User: The target is the HTH arsR-type domain-containing protein from Candidatus Nomurabacteria, and the binder is a 94-residue minibinder.
Target sequence: MYMIKNKKKDYIAILAKRLYLVGDAHRIKIICCIMKHKKVCVSDIVKDLGSNIAIVSHHLQVLAKEGILVSDREGKKISYKLNKNNFTTDLKRLICKYK
Starting binder sequence: MKKLNKKELAEEVFDFMVEIAEKMKNGEKPPSSDARLGIYQPLNKQAKEIGDKDLIDFVDEAFAKIFASLNGMSEKDFQEDVNEMREKLKKLLQ

Here is the predicted structure of the unmutated complex.
Amino acid sequence: MYMIKNKKKDYIAILAKRLYLVGDAHRIKIICCIMKHKKVCVSDIVKDLGSNIAIVSHHLQVLAKEGILVSDREGKKISYKLNKNNFTTDLKRLICKYK
Amino acid sequence: MKKLNKKELAEEVFDFMVEIAEKMKNGEKPPSSDARLGIYQPLNKQAKEIGDKDLIDFVDEAFAKIFASLNGMSEKDFQEDVNEMREKLKKLLQ
Repeated sequence: MYMIKNKKKDYIAILAKRLYLVGDAHRIKIICCIMKHKKVCVSDIVKDLGSNIAIVSHHLQVLAKEGILVSDREGKKISYKLNKNNFTTDLKRLICKYK
Repeated sequence: MKKLNKKELAEEVFDFMVEIAEKMKNGEKPPSSDARLGIYQPLNKQAKEIGDKDLIDFVDEAFAKIFASLNGMSEKDFQEDVNEMREKLKKLLQ
């Protein structure tokens, strides 16, 4: 019996990294702000949360790098929205349970 | 880290933006997000110790752009941010 060797994706490592990243209260608050407004720039999040713009920008970059957020440049401002994947779908459900 | 006055601190922040832009232009790997955070925190602390609100805002705005540049930003687009902060630096130090 001939078997073609398939590359296994290490989805457990990917999941663990994403869970680690969202396991931060400030990052969850940022995600909640994005869910509420659908698409936001850094200044909208700073206004809503009263947080430091540099720190918010850092958190947004880290979340976007790992595929939790998607960024888009609109003139002088960068906007963010929640990415569409299985992890973010489940994350939204989890967050909405705690309203 | 050296204690900097307002002018030195603002110029150091701006020079770091220029360094990042030059690395992007040359195809060099710029510092990671964690490395940038490590540079930001002492500079923000010194700005707060000085107590100049316009300086603090300048530092925080510059680093917001520095972090955002890691989101697939082109060198050309980041140069627009550098140009904006150059004008703000001139105004800050008048």
Every structure and every outcome discussed here is computed, and no experiment has tested any of it. Round one takes the starting design as the reference and makes one mutation, L37T. What does Leu37 do, and how does the change fare?

Advisor: Leu37 sits on the binder's helix 2 and packs against the target's His58. L37T is disfavored by the calculation, so the starting design remains the reference. The model can't place Thr37 reliably, so its contacts can't be read. A likely reason is that threonine is smaller and more polar, offering less nonpolar surface to His58.

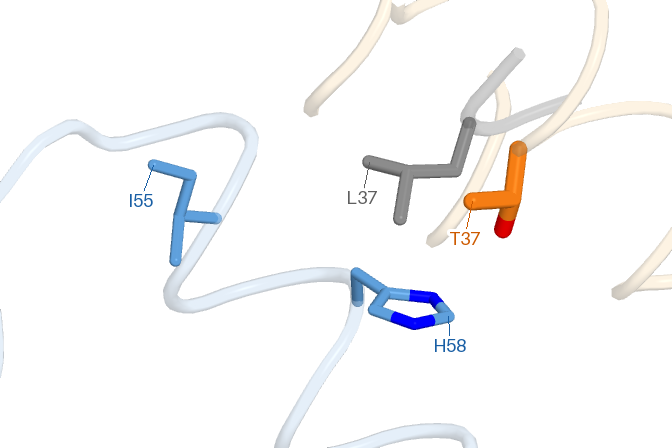
Close-up of L37T, with the old side chain in gray, the new one in orange, and the target's Ile55 and His58 in blue. Only one of the repeated predictions is pictured each time, with dashes for its possible hydrogen bonds; the description keeps to bonds found in a majority of the models.

User: Round two pairs R36I, on helix 2, with L70E, on helix 3. What do the old residues touch?

Advisor: Arg36 has no lasting contact with the target, while Leu70 packs on the target's Gln61. The pair scores above the reference and is carried forward. Ile36 still touches nothing steadily. Glu70 keeps the packing on Gln61 and adds a hydrogen bond to it, plausibly because both side chains are polar. Nearby, the binder's Asp81 gives up its salt bridge with the target's Arg73. The two mutations were made together, so the gain can't be assigned to either.

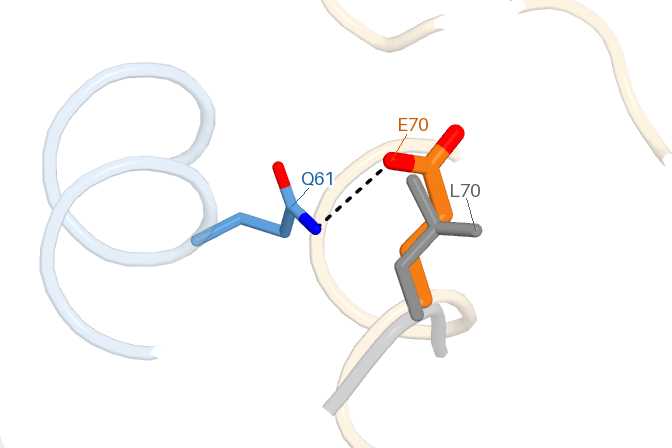
Close-up of L70E beside the target's Gln61.

User: Round three makes four mutations: K29E in a loop, Y40F on helix 2, N71D in the loop after helix 3, and D81H on helix 4. What is at stake?

Advisor: Lys29 has no steady contact. Tyr40 hydrogen-bonds to the target's Asn52 and packs on Ala54 and Ile55. Asn71 packs on Gln61, hydrogen-bonds to Tyr80, and uses its backbone to reach Arg73. Asp81 now forms a salt bridge with the target's Lys76. The combination is strongly disfavored by the calculation, and the reference stays. No reliable placement comes out for the new side chains. Losing the negative charge of Asp81 opposite Lys76 may contribute, but the four effects can't be separated.

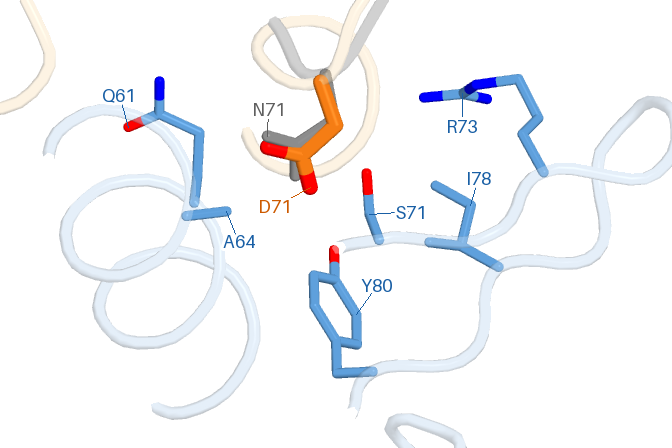
Close-up of N71D, laid onto the earlier pose, with the target's Gln61, Ala64, Ser71, Arg73, Ile78 and Tyr80.

User: Round four is a single mutation, A68Q, on helix 3. What does Ala68 offer?

Advisor: Only a hydrogen bond from its backbone to the target's Arg73. A68Q is a better predicted binder than the reference and replaces it. Gln68 keeps that backbone bond, packs on the target's Val42 and Ile78, and hydrogen-bonds to Ser57. The probable reason is size plus polarity: glutamine is long enough to add contacts and can also hydrogen-bond.

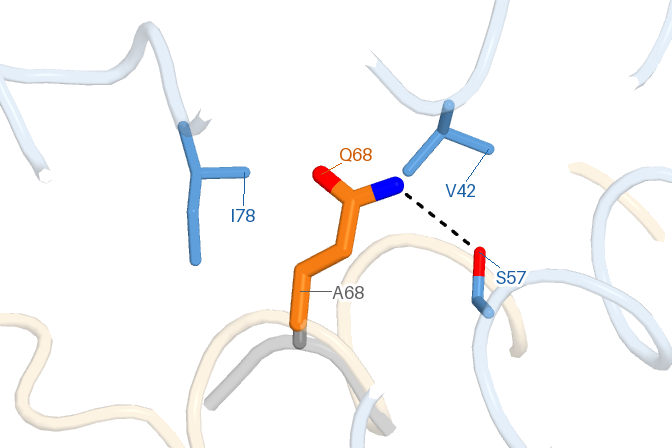
Close-up of A68Q with the target's Val42, Ser57 and Ile78.

User: Round five combines D60S, F67M and Q68R on helix 3 with E80L on helix 4. What do those four hold?

Advisor: Asp60 hydrogen-bonds to the target's Asn52. Phe67 packs on Ala54, Ser57 and His58. Gln68 makes the contacts just described, and Glu80 forms a salt bridge with Lys76. Together the mutations score far below the reference, which is kept. None of the replacements is confidently placed. The loss of an aromatic ring at 67 and of a negative charge at 80 are both plausible causes, and neither is isolated.

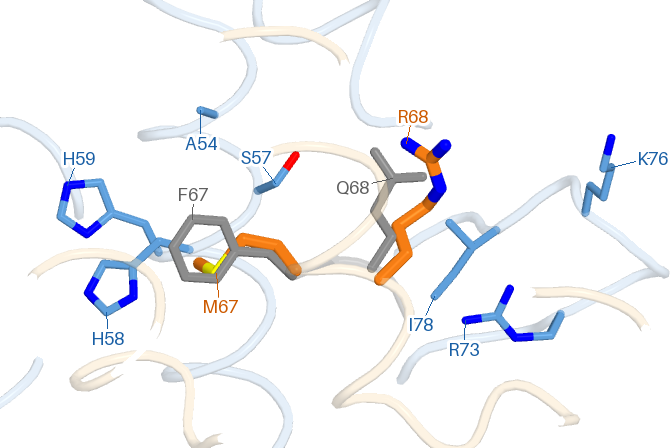
Close-up of F67M and Q68R, laid onto the earlier pose, with target residues including Ala54, Ser57, His58, Arg73 and Ile78.

User: Round six also has four: D34G on helix 2, D60K on helix 3, M73K in the loop and D77Y on helix 4. Which of these residues matter at the interface?

Advisor: Asp60 has its hydrogen bond to the target's Asn52, and Met73 packs on Arg73. Asp34 only grazes His58, and Asp77 makes slight contact with Gly75 and Lys76. The set is a much poorer predicted binder, so the reference is unchanged. The new side chains have no trustworthy positions. One likely problem is M73K, which puts a positive charge near the target's positive Arg73, though the other three may share the blame.

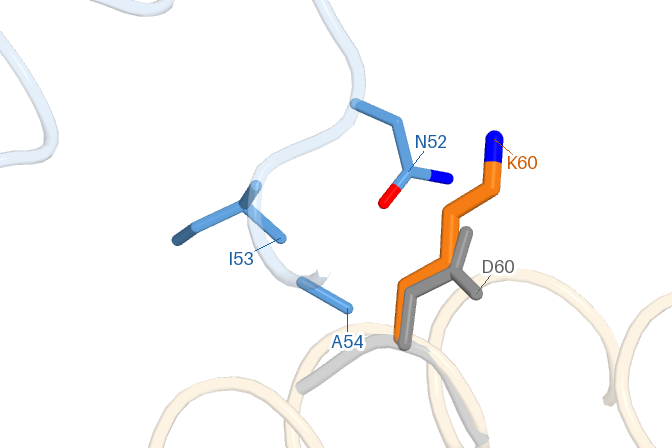
Close-up of D60K, laid onto the earlier pose, with the target's Asn52, Ile53 and Ala54.

User: Round seven has two mutations, F67Y on helix 3 and D81K on helix 4. How do they compare?

Advisor: Phe67 packs on the target's Ala54, Ser57 and His58, and Asp81 pairs with Lys76. The double mutant is heavily disfavored by the calculation, and the reference holds. Neither new residue is placed with confidence. D81K would set lysine near lysine, so charge repulsion is a reasonable suspicion. Tyrosine's added hydroxyl might also be unwelcome at 67, but this round can't tell.

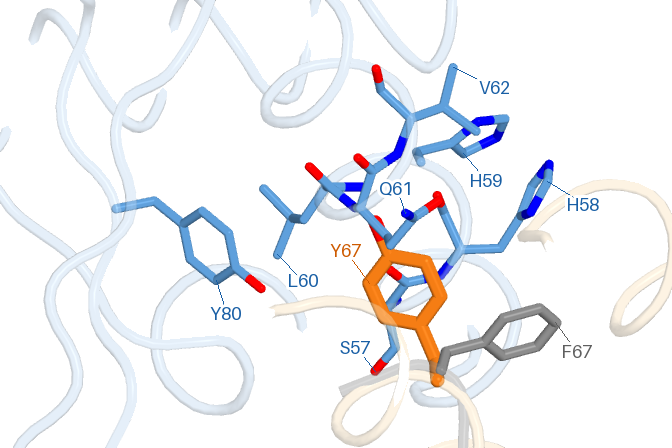
Close-up of F67Y, laid onto the earlier pose, with target residues including Ser57, His58, Gln61, Val62 and Tyr80.

User: Round eight trims several side chains: D60G, A64S and E70D on helix 3, and N71S in the loop. What do they touch beforehand?

Advisor: On the target, Asp60 bonds to Asn52, Ala64 packs on Ile53, and Glu70 packs on Gln61. Asn71 packs on Gln61 and Ile78 and hydrogen-bonds to Tyr80. The set scores below the reference and isn't adopted. Some contacts appear: Ser64 hydrogen-bonds to the target's Ser57, Asp70 to Gln61, and the binder's Asp77 forms a salt bridge with Arg73. Others go, including the Asn52 and Tyr80 bonds and Gln68's bond to Ser57. Smaller side chains at 60 and 71 may simply reach less, but the blame is shared among four.

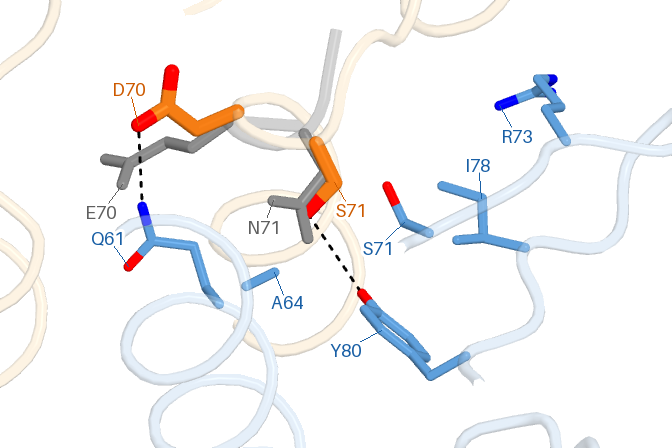
Close-up of N71S and E70D with the target's Gln61, Ala64, Ser71, Arg73, Ile78 and Tyr80.

User: Round nine is S33Y alone, on helix 2. What does Ser33 contribute?

Advisor: It hydrogen-bonds to the target's His58 and Gln61. With tyrosine there, the design scores far below the reference, which stays in place. Tyr33 has no dependable pose. Since this is the only mutation, the effect belongs to position 33, and the likeliest reason is size: a bulky ring replaces a small polar side chain at a close contact.

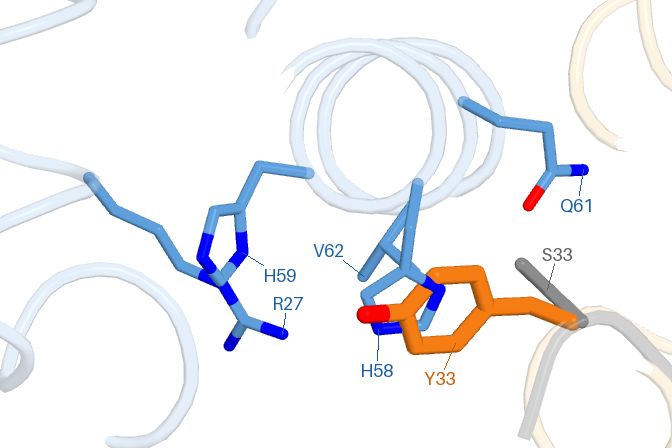
Close-up of S33Y, laid onto the earlier pose, with the target's Arg27, His58, His59, Gln61 and Val62.

User: Round ten changes four helix 3 residues: D60Y, F63I, F67M and E70D. What are the starting contacts?

Advisor: Asp60 bonds to the target's Asn52, Phe63 brushes Ala54, Phe67 packs on Ala54, Ser57 and His58, and Glu70 packs on Gln61. This is a far poorer predicted binder, and the reference survives. No replacement is placed reliably. Two phenylalanines are lost at once, so reduced aromatic contact is a fair guess, without singling out either.

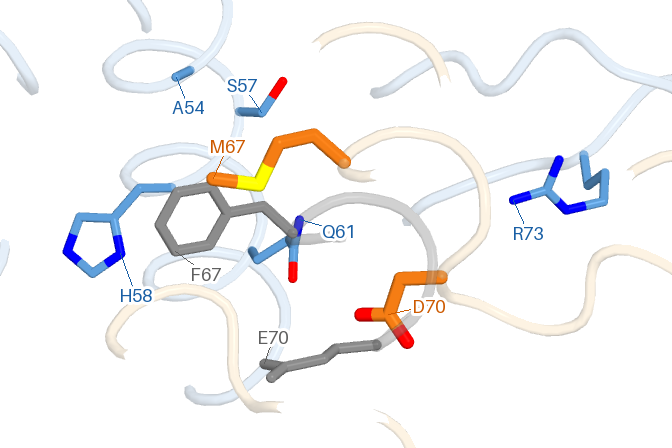
Close-up of F67M and E70D with the target's Ala54, Ser57, His58, Gln61 and Arg73.

User: Round eleven returns to one position, with Q68D. Gln68 packs on the target's Val42 and Ile78 and bonds to Ser57 and Arg73. Does aspartate manage the same?

Advisor: Not according to the model: Q68D is disfavored, and the reference keeps glutamine. Asp68 retains the hydrogen bond to Ser57 and the backbone bond to Arg73 but loses the packing on Val42 and Ile78. Aspartate is shorter and charged, which probably suits those two nonpolar residues less well.

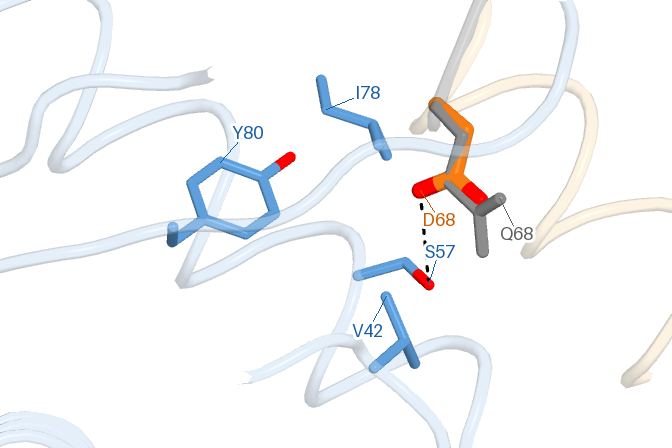
Close-up of Q68D with the target's Val42, Ser57, Ile78 and Tyr80.

User: Round twelve is S69P, also on helix 3. Does Ser69 touch the target?

Advisor: Not steadily, and neither does Pro69. Even so, the mutant scores below the reference and is dropped. The changes are at its neighbors: Gln68 loses its bond to the target's Ser57, Asn71 loses its bond to Tyr80, and Glu70 exchanges packing on Gln61 for a salt bridge with Lys65. Proline lacks the backbone hydrogen that helices normally use, so a disturbed helix 3 is a plausible cause.

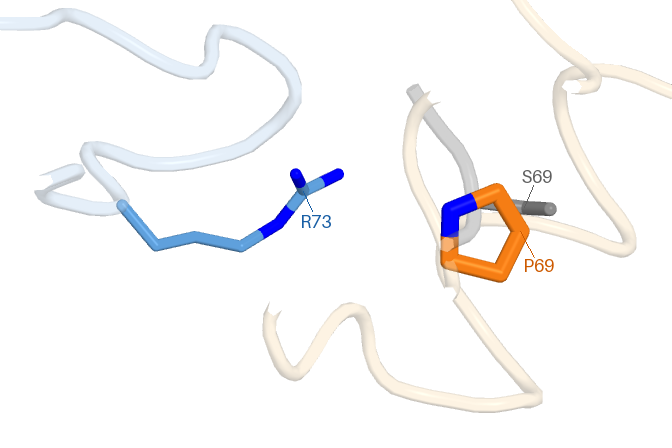
Close-up of S69P near the target's Arg73.

User: Round thirteen combines L37F and Y40F on helix 2, M73L in the loop and E80G on helix 4. What is being replaced?

Advisor: Leu37 packs on the target's His58. Tyr40 bonds to Asn52 and packs on Ala54 and Ile55. Met73 packs on Arg73, and Glu80 pairs with Lys76. The calculation strongly disfavors the combination, so nothing carries forward. The new side chains aren't confidently positioned. Glycine can't replace the charge of Glu80, which may hurt, but the contacts don't settle which mutation matters most.

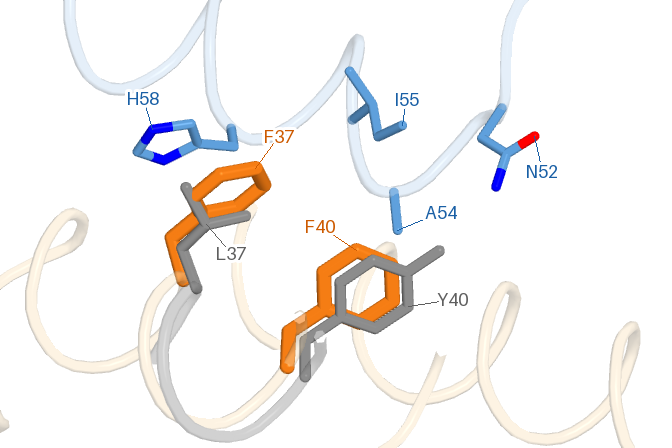
Close-up of Y40F and L37F with the target's Asn52, Ala54, Ile55 and His58.

User: Round fourteen enlarges two positions: L37Y on helix 2 and A64Q on helix 3. Leu37 packs on the target's His58 and Ala64 on Ile53. Is there room?

Advisor: The pair is a far poorer predicted binder, and the reference remains. Tyr37 does pack on the target's Ile55 and His58, and Gln64 still packs on Ile53. In exchange, the binder's Tyr40 loses its packing on Ile55 and Gln68 its bond to Ser57. Added bulk may be displacing neighbors, though which mutation does so is unclear.

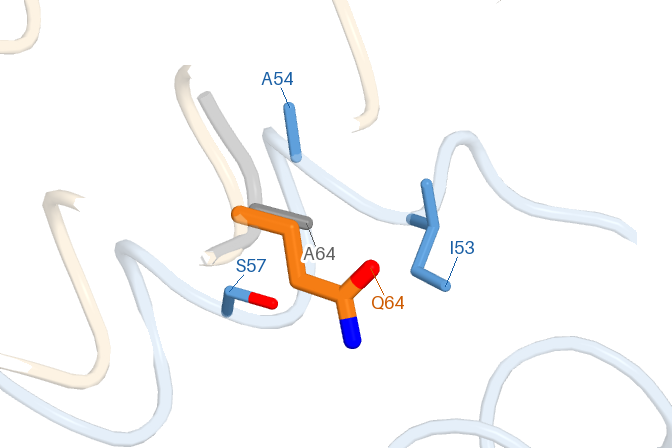
Close-up of A64Q with the target's Ile53, Ala54 and Ser57.

User: Round fifteen makes Y40M and N44F on helix 2, E70G on helix 3 and G72R in the loop. Which contacts are exposed to change?

Advisor: Tyr40's bond to the target's Asn52 and its packing on Ala54 and Ile55, and Glu70's packing on Gln61. Asn44 and Gly72 only skim Asn52 and Arg73. The set scores well below the reference and is rejected, again without reliable positions for the new residues. G72R brings a positive charge close to the target's Arg73, a possible cause among four.

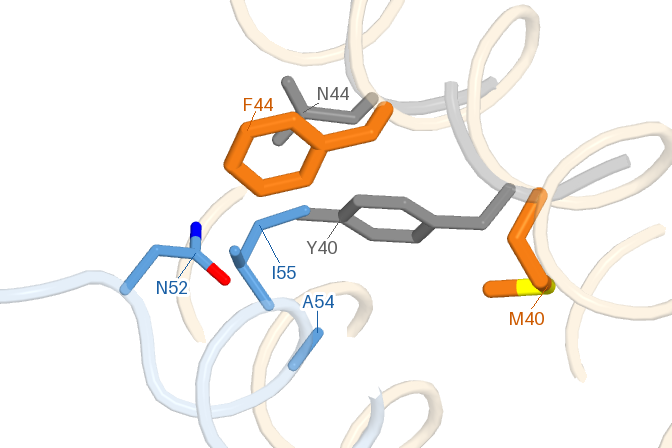
Close-up of Y40M and N44F, laid onto the earlier pose, with the target's Asn52, Ala54 and Ile55.

User: Round sixteen takes M17F on helix 1, D34N and Y40F on helix 2, and E70L on helix 3. What do the old residues do?

Advisor: Met17 has no steady target contact, and Asp34 barely meets His58. Tyr40 bonds to Asn52 and packs on Ala54 and Ile55, while Glu70 packs on Gln61. This combination is favored by the calculation and becomes the reference. Phe40 gives up the Asn52 bond but keeps its packing on Ala54 and Ile55, and Leu70 still packs on Gln61. Phe17 and Asn34 change little at the interface. A less polar ring may suit Ala54 and Ile55, but the gain belongs to the set.

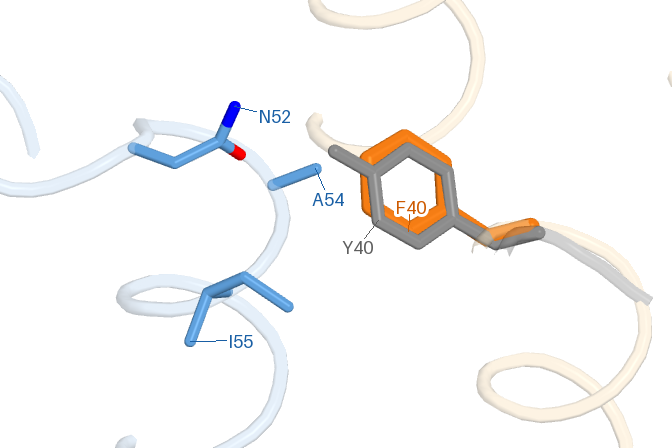
Close-up of Y40F with the target's Asn52, Ala54 and Ile55.

User: Round seventeen pairs A64Q on helix 3 with M73Q in the loop. Ala64 packs on the target's Ile53 and Met73 on Arg73. What follows?

Advisor: The pair scores far below the reference, which stands. Gln64 packs on the target's Ile53 and Ser57, but Gln73 hardly meets Arg73, and the binder's Asn71 loses its bond to Tyr80. Glutamine is more polar than methionine, which may weaken packing at 73; the larger residue at 64 may also matter.

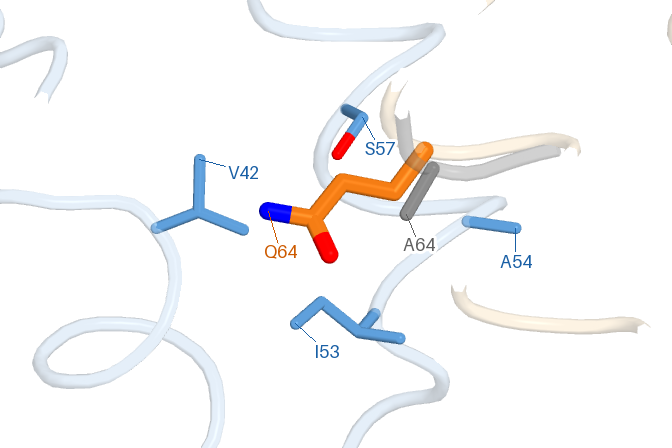
Close-up of A64Q with the target's Val42, Ile53, Ala54 and Ser57.

User: Which design ends up best overall?

Advisor: The one from round sixteen, which scores far above the starting design. It differs from the start by M17F, D34N, R36I, Y40F and A68Q; position 70 went from leucine to glutamate and back.
Final binder sequence: MKKLNKKELAEEVFDFFVEIAEKMKNGEKPPSSNAILGIFQPLNKQAKEIGDKDLIDFVDEAFAKIFQSLNGMSEKDFQEDVNEMREKLKKLLQ

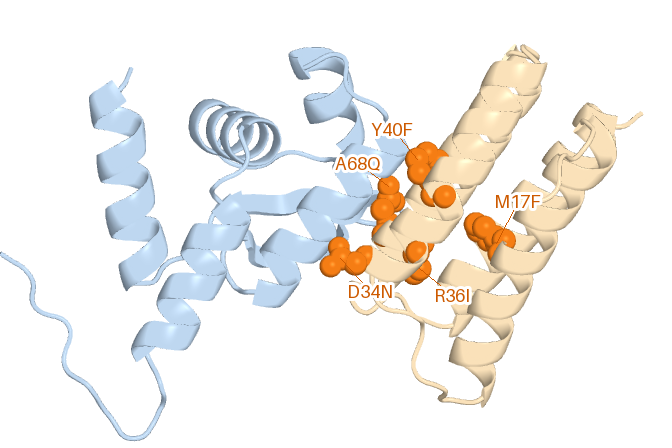
The whole final complex, with the target in pale blue, the binder in pale orange, and the side chains that differ from the start as orange spheres.

User: What does this target want from a binder?

Advisor: The predictions favor two helices and a loop, each with its own chemistry. On helix 2, keep position 33 small and polar for the target's His58 and Gln61; tyrosine alone is costly there. Keep leucine at 37 against His58, since threonine alone does worse. Position 40 suits an aromatic ring over Ala54 and Ile55. Phenylalanine is in the best design, though it also appears in two failed combinations.

On helix 3, the clearest lesson is glutamine at 68, which beats both alanine and aspartate in single mutations by packing on Val42 and Ile78. Avoid proline at 69. Leucine and glutamate at 70 each appear in a favored combination, both packing on Gln61.

Other lessons are less certain, because the replacements were only tried in groups. They lean toward aspartate at 60 for Asn52, small alanine at 64 beside Ile53, and phenylalanine at 67 over Ala54, Ser57 and His58. In the loop, they lean toward asparagine at 71 for Gln61 and Tyr80, and methionine at 73 against Arg73. It also seems prudent to avoid adding positive charge near the target's Arg73 and Lys76.